Shaping a nanobody against 6-carboxy-5,6,7,8-tetrahydropterin synthase

Our target was the enzyme 6-carboxy-5,6,7,8-tetrahydropterin synthase. The site spanned several helices, a strand and nearby loops, mixing hydrophobic and polar residues.

Target sequence: MRFRSTKTYGHDIGLSCCFRQWRSTSHCKFLHGYALAVHLEFEADDLDARSWVMDFGSLKPVRRWLEQTFDHKTLVAADDPLLSQMQAMDELGLIQLVVLPRVSCEAFADHIFAWVSGWLADQSLSPRIQLAEVHVREHGANAAKALA

Starting nanobody: QVQLVESGGGSVQAGGSLRLSCAASGSTKLLITMGWFRQAPGKEREGVAALSKEIGLTYYANSVKGRFTVSLDNAKNTVYLQMNSLKPEDTALYYCAAASPSVVSRWRGSGWDYWGQGTQVTVSA

Predicted complex (target, then binder):
Amino acid sequence: MRFRSTKTYGHDIGLSCCFRQWRSTSHCKFLHGYALAVHLEFEADDLDARSWVMDFGSLKPVRRWLEQTFDHKTLVAADDPLLSQMQAMDELGLIQLVVLPRVSCEAFADHIFAWVSGWLADQSLSPRIQLAEVHVREHGANAAKALA
Amino acid sequence: QVQLVESGGGSVQAGGSLRLSCAASGSTKLLITMGWFRQAPGKEREGVAALSKEIGLTYYANSVKGRFTVSLDNAKNTVYLQMNSLKPEDTALYYCAAASPSVVSRWRGSGWDYWGQGTQVTVSA
Repeated sequence: MRFRSTKTYGHDIGLSCCFRQWRSTSHCKFLHGYALAVHLEFEADDLDARSWVMDFGSLKPVRRWLEQTFDHKTLVAADDPLLSQMQAMDELGLIQLVVLPRVSCEAFADHIFAWVSGWLADQSLSPRIQLAEVHVREHGANAAKALA
Repeated sequence: QVQLVESGGGSVQAGGSLRLSCAASGSTKLLITMGWFRQAPGKEREGVAALSKEIGLTYYANSVKGRFTVSLDNAKNTVYLQMNSLKPEDTALYYCAAASPSVVSRWRGSGWDYWGQGTQVTVSA
């Protein structure tokens, strides 16, 4: 028997960010913004003494990390040819810059998956509790998942 | 929890050098960015240098470029600030800081989760 517990950080929590895909030949090469939604699925083969996969109250550090990474941030790929200009805007206080290895809905899902999985290990919650899925949604039409 | 402990501050004449160290302990595996801030009397705290472990990117304030070097010893969870060609205006309390996000978005301390107690650097003419 396996159980999953889900945590959703909906569009309404305001992970309002902007980014671009600099390799695109379309309008995606311009900085554009979304209020991301993030859905996490946690899995265990058993329930604890309270009949839980996990205590949702323990997830405050995960929310804080999501906010620090995405909320009111401009996310830029480390190989973006305009990185120095983005850094200049950050120095002027125009943006709050976050530089990532890759920037896309899929890359965000992967990045979140890696961090949350590391956090579970750091809290000694894994291997009993495993992260099964991260689902990142840009808006109603477009989303991506990272799977275990 | 993460604890940051600075060392290596002191007094030096203008033109001299100092090396600051910041040892991180506790739950350090999730720290991605480490760096240095400073605060002179009567001034706001300002970013000096930072290093992202994930992408190897370093950042320096314009006032210290070419004179200061930030580096990291991952095995010791220790970040260093090598300060050369020191000037009286470098006199400040220097703080180590660390963050979980991949790269720090602002030099004024926004988005940094953990802070040391500071180490004083005094540069006399």

Numbering ran sequentially along each chain, without an antibody scheme. All structures and binding effects were computed, not measured, and may be mistaken. Each variant was compared with the template, the best design up to that point. Mutations always refer to the nanobody.

1. Ile55Ser, Ser100Pro, Pro101Val and Asp113Gly together were computed to be roughly neutral. In CDR3, Pro100 gained a backbone hydrogen bond to target Trp65, and Val101 packed against target Trp65, Gln68 and Thr69. However, Ser55 gave up most of isoleucine's packing, and Gly113 lost the hydrogen bond to target Gln68. Gains and losses may have canceled, and the template stayed.

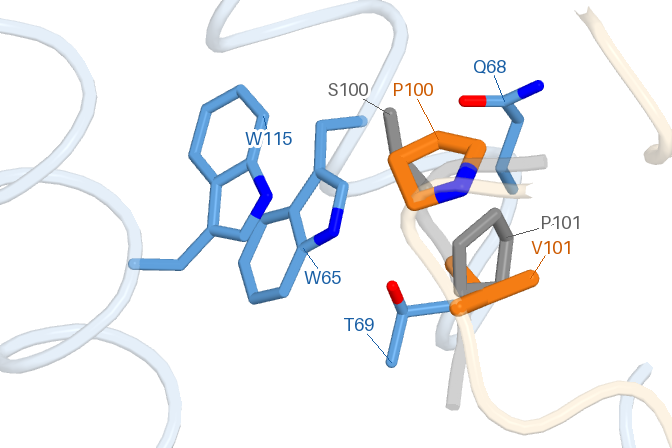
Pro101Val and Ser100Pro near target Trp65, Gln68, Thr69 and Trp115, with old side chains gray, new ones orange and target residues blue. In every panel, a dashed line is a polar contact in that particular model; some don't hold up in repeat predictions, and the text doesn't count them.

2. Ser52Asn with Ser100Pro was expected to enhance affinity, and this variant became the template. Asn52 in CDR2 newly grazed target Val99, while Pro100, like the serine before it, lay lightly against target Trp65 and Trp115, now reaching Gln68 too. Such faint contacts explained little, though proline may have stiffened CDR3 usefully.

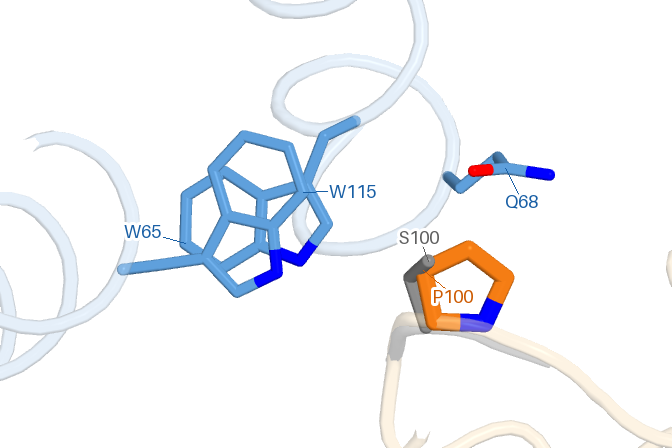
Ser100Pro beside target Trp65, Gln68 and Trp115.

3. Leu30Ile, Ile32Asn, Ser102Ala and Asp113Ser were computed to be strongly unfavorable, leaving no reliable model of the complex. In the template, which was kept, Leu30 in CDR1 rested on target Trp115, Gly118, Trp119 and Asp122, and Asp113 bonded to target Arg64 and Gln68. Disturbing both patches at once may have been too much.

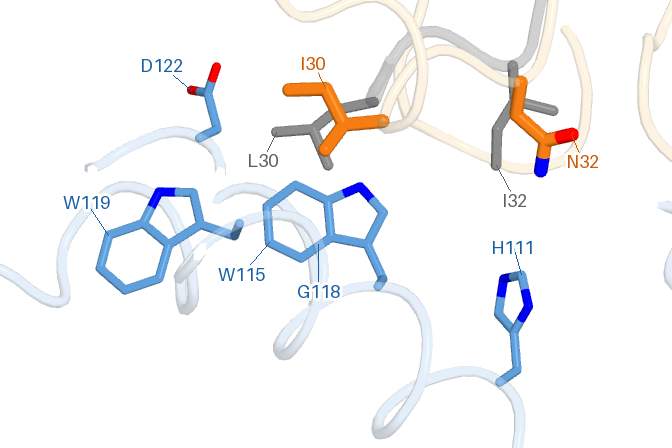
Leu30Ile and Ile32Asn near target His111, Trp115, Trp119 and Asp122.

4. Leu57Met, Pro100Val, Ser102Ala and Arg106Asn were expected to reduce affinity and were dropped. Residue 57 moved from target Val99 to Leu83, and Ala102 lost serine's hydrogen bond to the target Val99 backbone. Val100 packed on target Trp115 and Asn106 engaged target Asp90, but these gains evidently did not compensate.

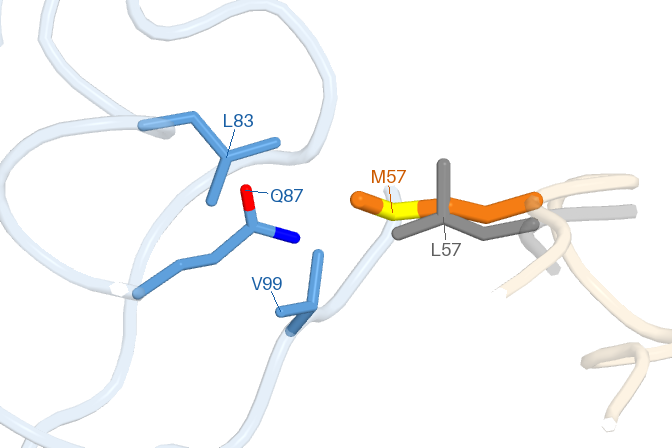
Leu57Met among target Leu83, Gln87 and Val99.

5. Asn52Arg and Arg106Lys were expected to reduce affinity sharply, so neither was retained. The nanobody could no longer be placed with confidence. Arg106 had only brushed target Asp90, and lysine preserved its charge, so a bulky, charged arginine near target Val99 seemed the likelier problem.

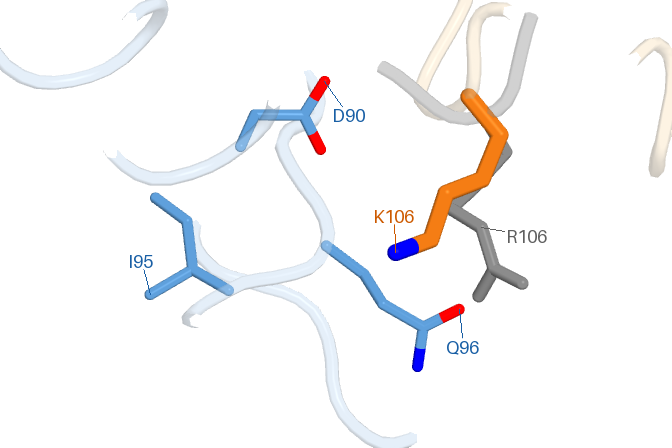
Arg106Lys near target Asp90, Ile95 and Gln96.

6. The pair Ile32Asn and Pro101Val was computed to be favorable and entered the template. Val101 kept proline's packing on target Trp65 and Gln68 and added Thr69, while Asn32 only skimmed target His111 and Trp115. Neighboring Pro100 gained packing and a backbone hydrogen bond with target Trp65, suggesting that the loop had settled more closely against that helix.

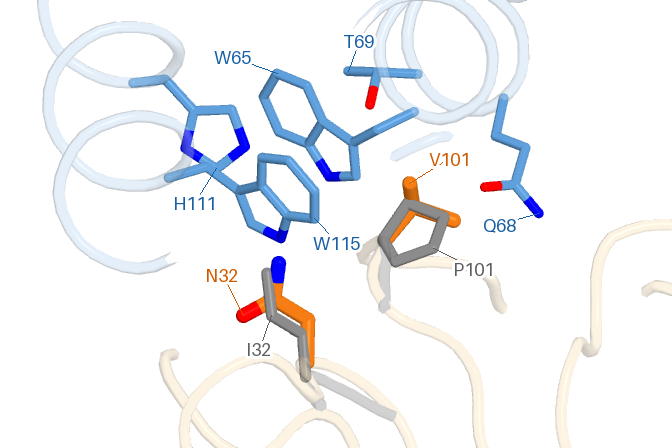
Pro101Val and Ile32Asn with target Trp65, Gln68, Thr69, His111 and Trp115.

7. Glu54Leu, Ile55Thr and Ser102Ala were expected to enhance affinity, and all were carried forward. Leu54 offered target Pro101 a nonpolar partner in place of a charged one, and Thr55 preserved isoleucine's packing on target Ala78, Val99, Leu100 and Pro101. Ala102 lost its side-chain hydrogen bond but kept a backbone-to-backbone bond with target Val99. Asn52 now bonded to that same backbone, perhaps taking over from serine.

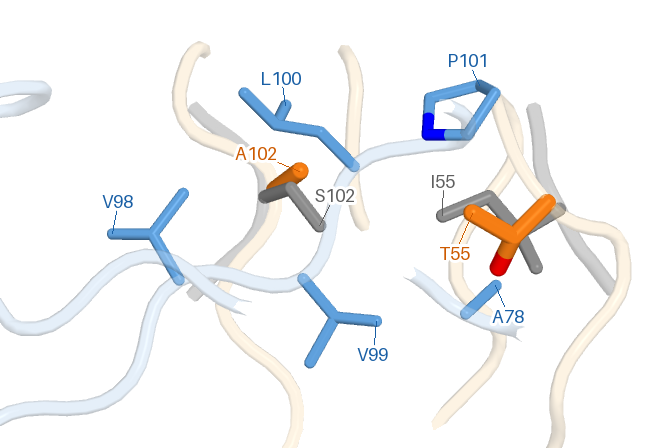
Ile55Thr and Ser102Ala beside target Ala78 and Val98 through Pro101.

8. Pro100Leu plus Val104Ile was expected to leave affinity essentially unchanged, and the template stood. Ile104 packed on target Gln87 and Val99, where valine had hardly reached. Leu100 kept the backbone bond to target Trp65 but lost proline's packing, and Asp113 lost its salt bridge to target Arg64, plausibly offsetting the gain.

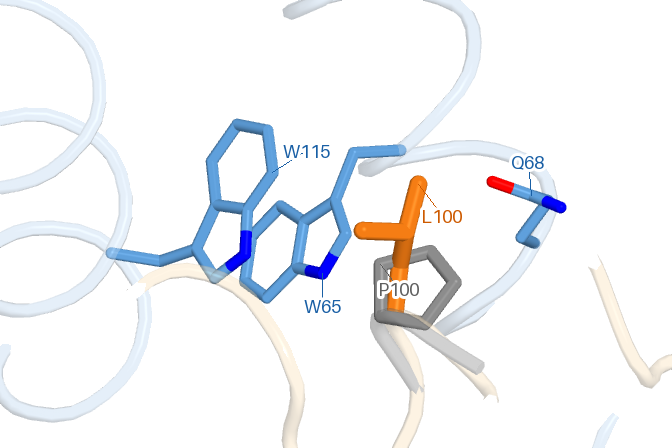
Pro100Leu near target Trp65, Gln68 and Trp115.

9. Ser27His, Asn52Ala, Arg106Gly and Trp107Asn were computed to be highly unfavorable and were discarded. His27 still bonded to target Asp122, and residues 106 and 107 had little contact before or after. The clearest losses were at target Val99: alanine could not reproduce Asn52's hydrogen bond, and Thr55 no longer packed there.

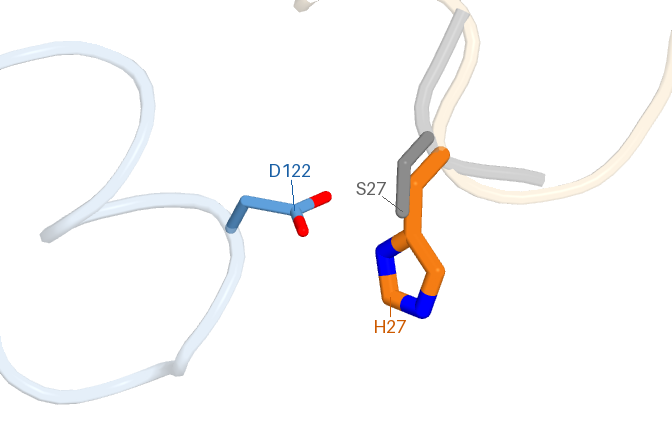
Ser27His next to target Asp122.

10. Ala99Thr, Val103Ile, Val104Leu and Arg106Ser were computed to be favorable, giving a new template. The longer Leu104 packed on target Gln87 and Val99 and made a backbone hydrogen bond to Gln87. Ile103 made only light contacts, and Thr99 and Ser106 no steady ones. Trp107 came to rest on target Lys73 and Leu97, so the benefit may have come from reseating this stretch of CDR3.

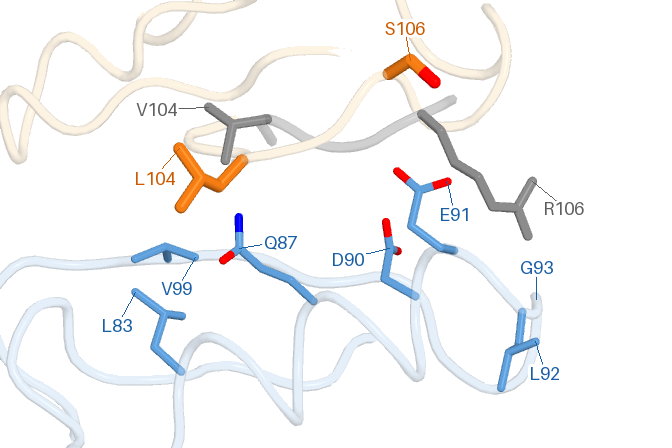
Val104Leu and Arg106Ser near target Gln87, Asp90, Glu91 and Val99.

11. Asn52Ile, Leu57Met and Val101Tyr were expected to reduce affinity greatly, leaving the template in place. All three gained packing: Ile52 on target Val99, Met57 on target Leu83 and Val99, and Tyr101 on target Trp65. Yet Asn52's hydrogen bond vanished, along with those from Leu104 to target Gln87 and Ser105 to target Asp90. Extra hydrophobic contact was apparently a poor exchange.

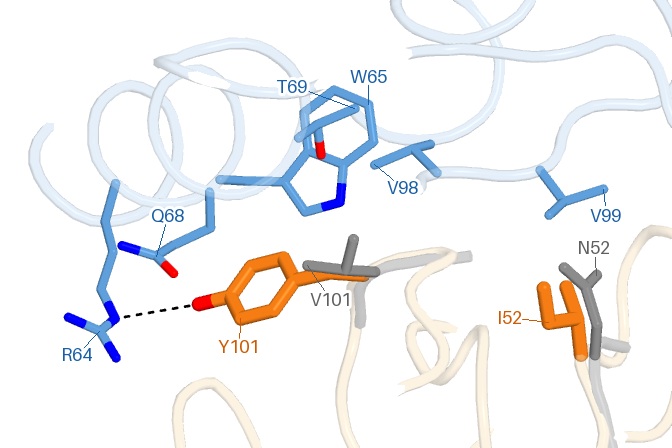
Val101Tyr and Asn52Ile with target Trp65, Gln68, Val98 and Val99.

12. For Leu54Gly, Pro100Lys, Val101Thr and Ile103Ser, the computed effect was severely unfavorable, and the set was rejected. No dependable binding arrangement emerged. Every mutation removed a nonpolar side chain, including those that had packed on target Pro101, Trp65, Trp115 and Gln68, which probably eroded the hydrophobic interface.

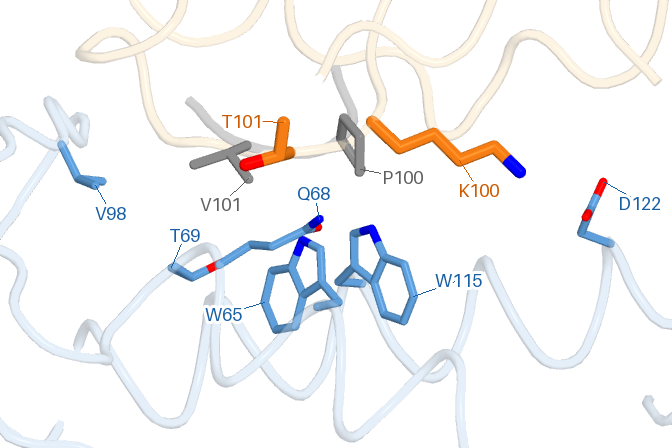
Pro100Lys and Val101Thr near target Trp65, Gln68 and Trp115.

13. Ser27Thr, Leu54Lys, Ala102Met and Ser105Thr were expected to reduce affinity substantially and were not kept. Met102 packed on target Leu100, Pro101 and His111 but lost the backbone pairing with target Val99, as though its bulk held the chains apart. Lys54 left target Pro101, and residues 27, 30, 52 and 105 all lost hydrogen bonds.

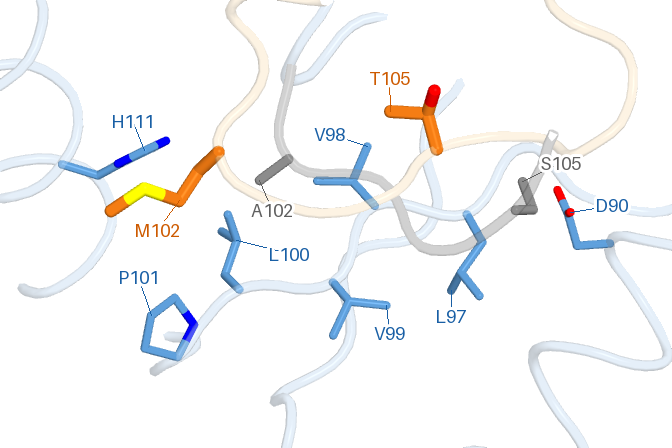
Ala102Met and Ser105Thr near target Asp90, Leu97 through Pro101, and His111.

14. Thr55His, Tyr59Ser, Ile103Pro and Asp113Tyr were computed to be very unfavorable, so the template remained. No trustworthy complex was obtained. Histidine may have crowded threonine's place by target Ala78 and Val99, serine was probably too short to replace Tyr59's bond to target Glu91, and Tyr113 lacked the charge to pair with target Arg64.

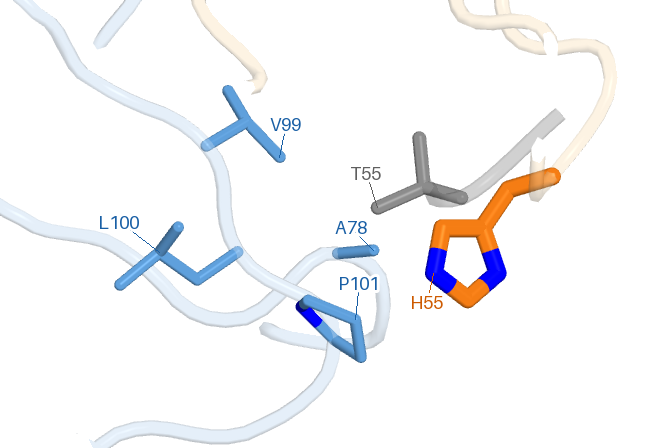
Thr55His against target Ala78, Val99, Leu100 and Pro101.

15. Ser27Asn with Val101Leu was expected to reduce affinity and was set aside. Asn27 kept the hydrogen bond to target Asp122, and Leu101 still packed on target Gln68. Elsewhere, Leu104 and Asp113 lost their hydrogen bonds to target Gln87 and Gln68, respectively, possibly because the larger leucine shifted CDR3.

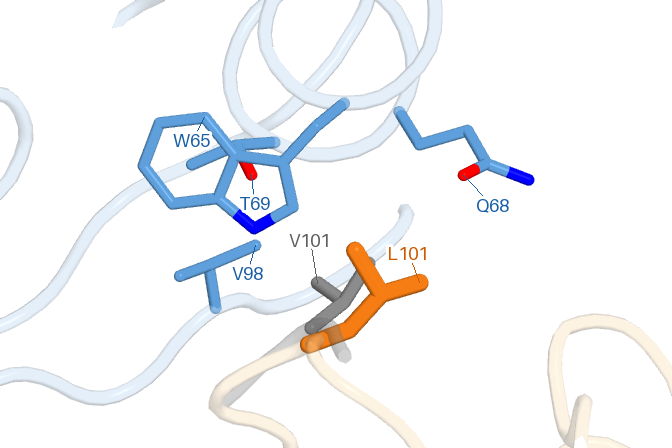
Val101Leu beside target Trp65, Gln68, Thr69 and Val98.

The best design overall was variant 10, which combined the mutations of variants 2, 6, 7 and 10. It was computed to be far more favorable than the start, with a confidently modelled interface.

Final nanobody: QVQLVESGGGSVQAGGSLRLSCAASGSTKLLNTMGWFRQAPGKEREGVAALNKLTGLTYYANSVKGRFTVSLDNAKNTVYLQMNSLKPEDTALYYCAATPVAILSSWRGSGWDYWGQGTQVTVSA

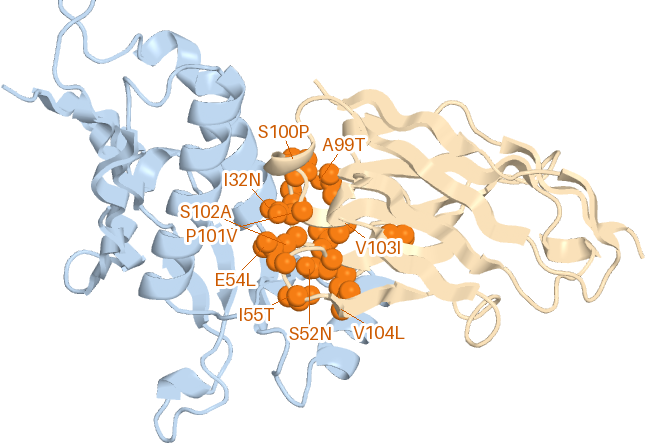
The final complex, with the target pale blue, the nanobody pale orange and side chains that differ from the start as orange spheres.

So what did this target want? Because mutations always came in groups, the roles of single positions remained inferences. The predictions favored satisfying the backbone of target Val99, using asparagine at nanobody position 52 and a small residue at 102. Around it, they favored packing from Leu54, Thr55, Leu57 and Leu104, with Trp107 lying along the target strand.

On the helices, they favored Leu30 against target Trp115 and Trp119, and compact, nonpolar Pro100 and Val101 against target Trp65 and Gln68. Polar links completed the interface: nanobody Ser27 to target Asp122, Tyr59 to Glu91, Ser105 to Asp90, and Asp113 to Arg64 and Gln68. The predictions argued against replacing Asn52, adding bulk at 55, 101 or 102, placing lysine at 54 or 100, and gaining packing at the cost of several hydrogen bonds.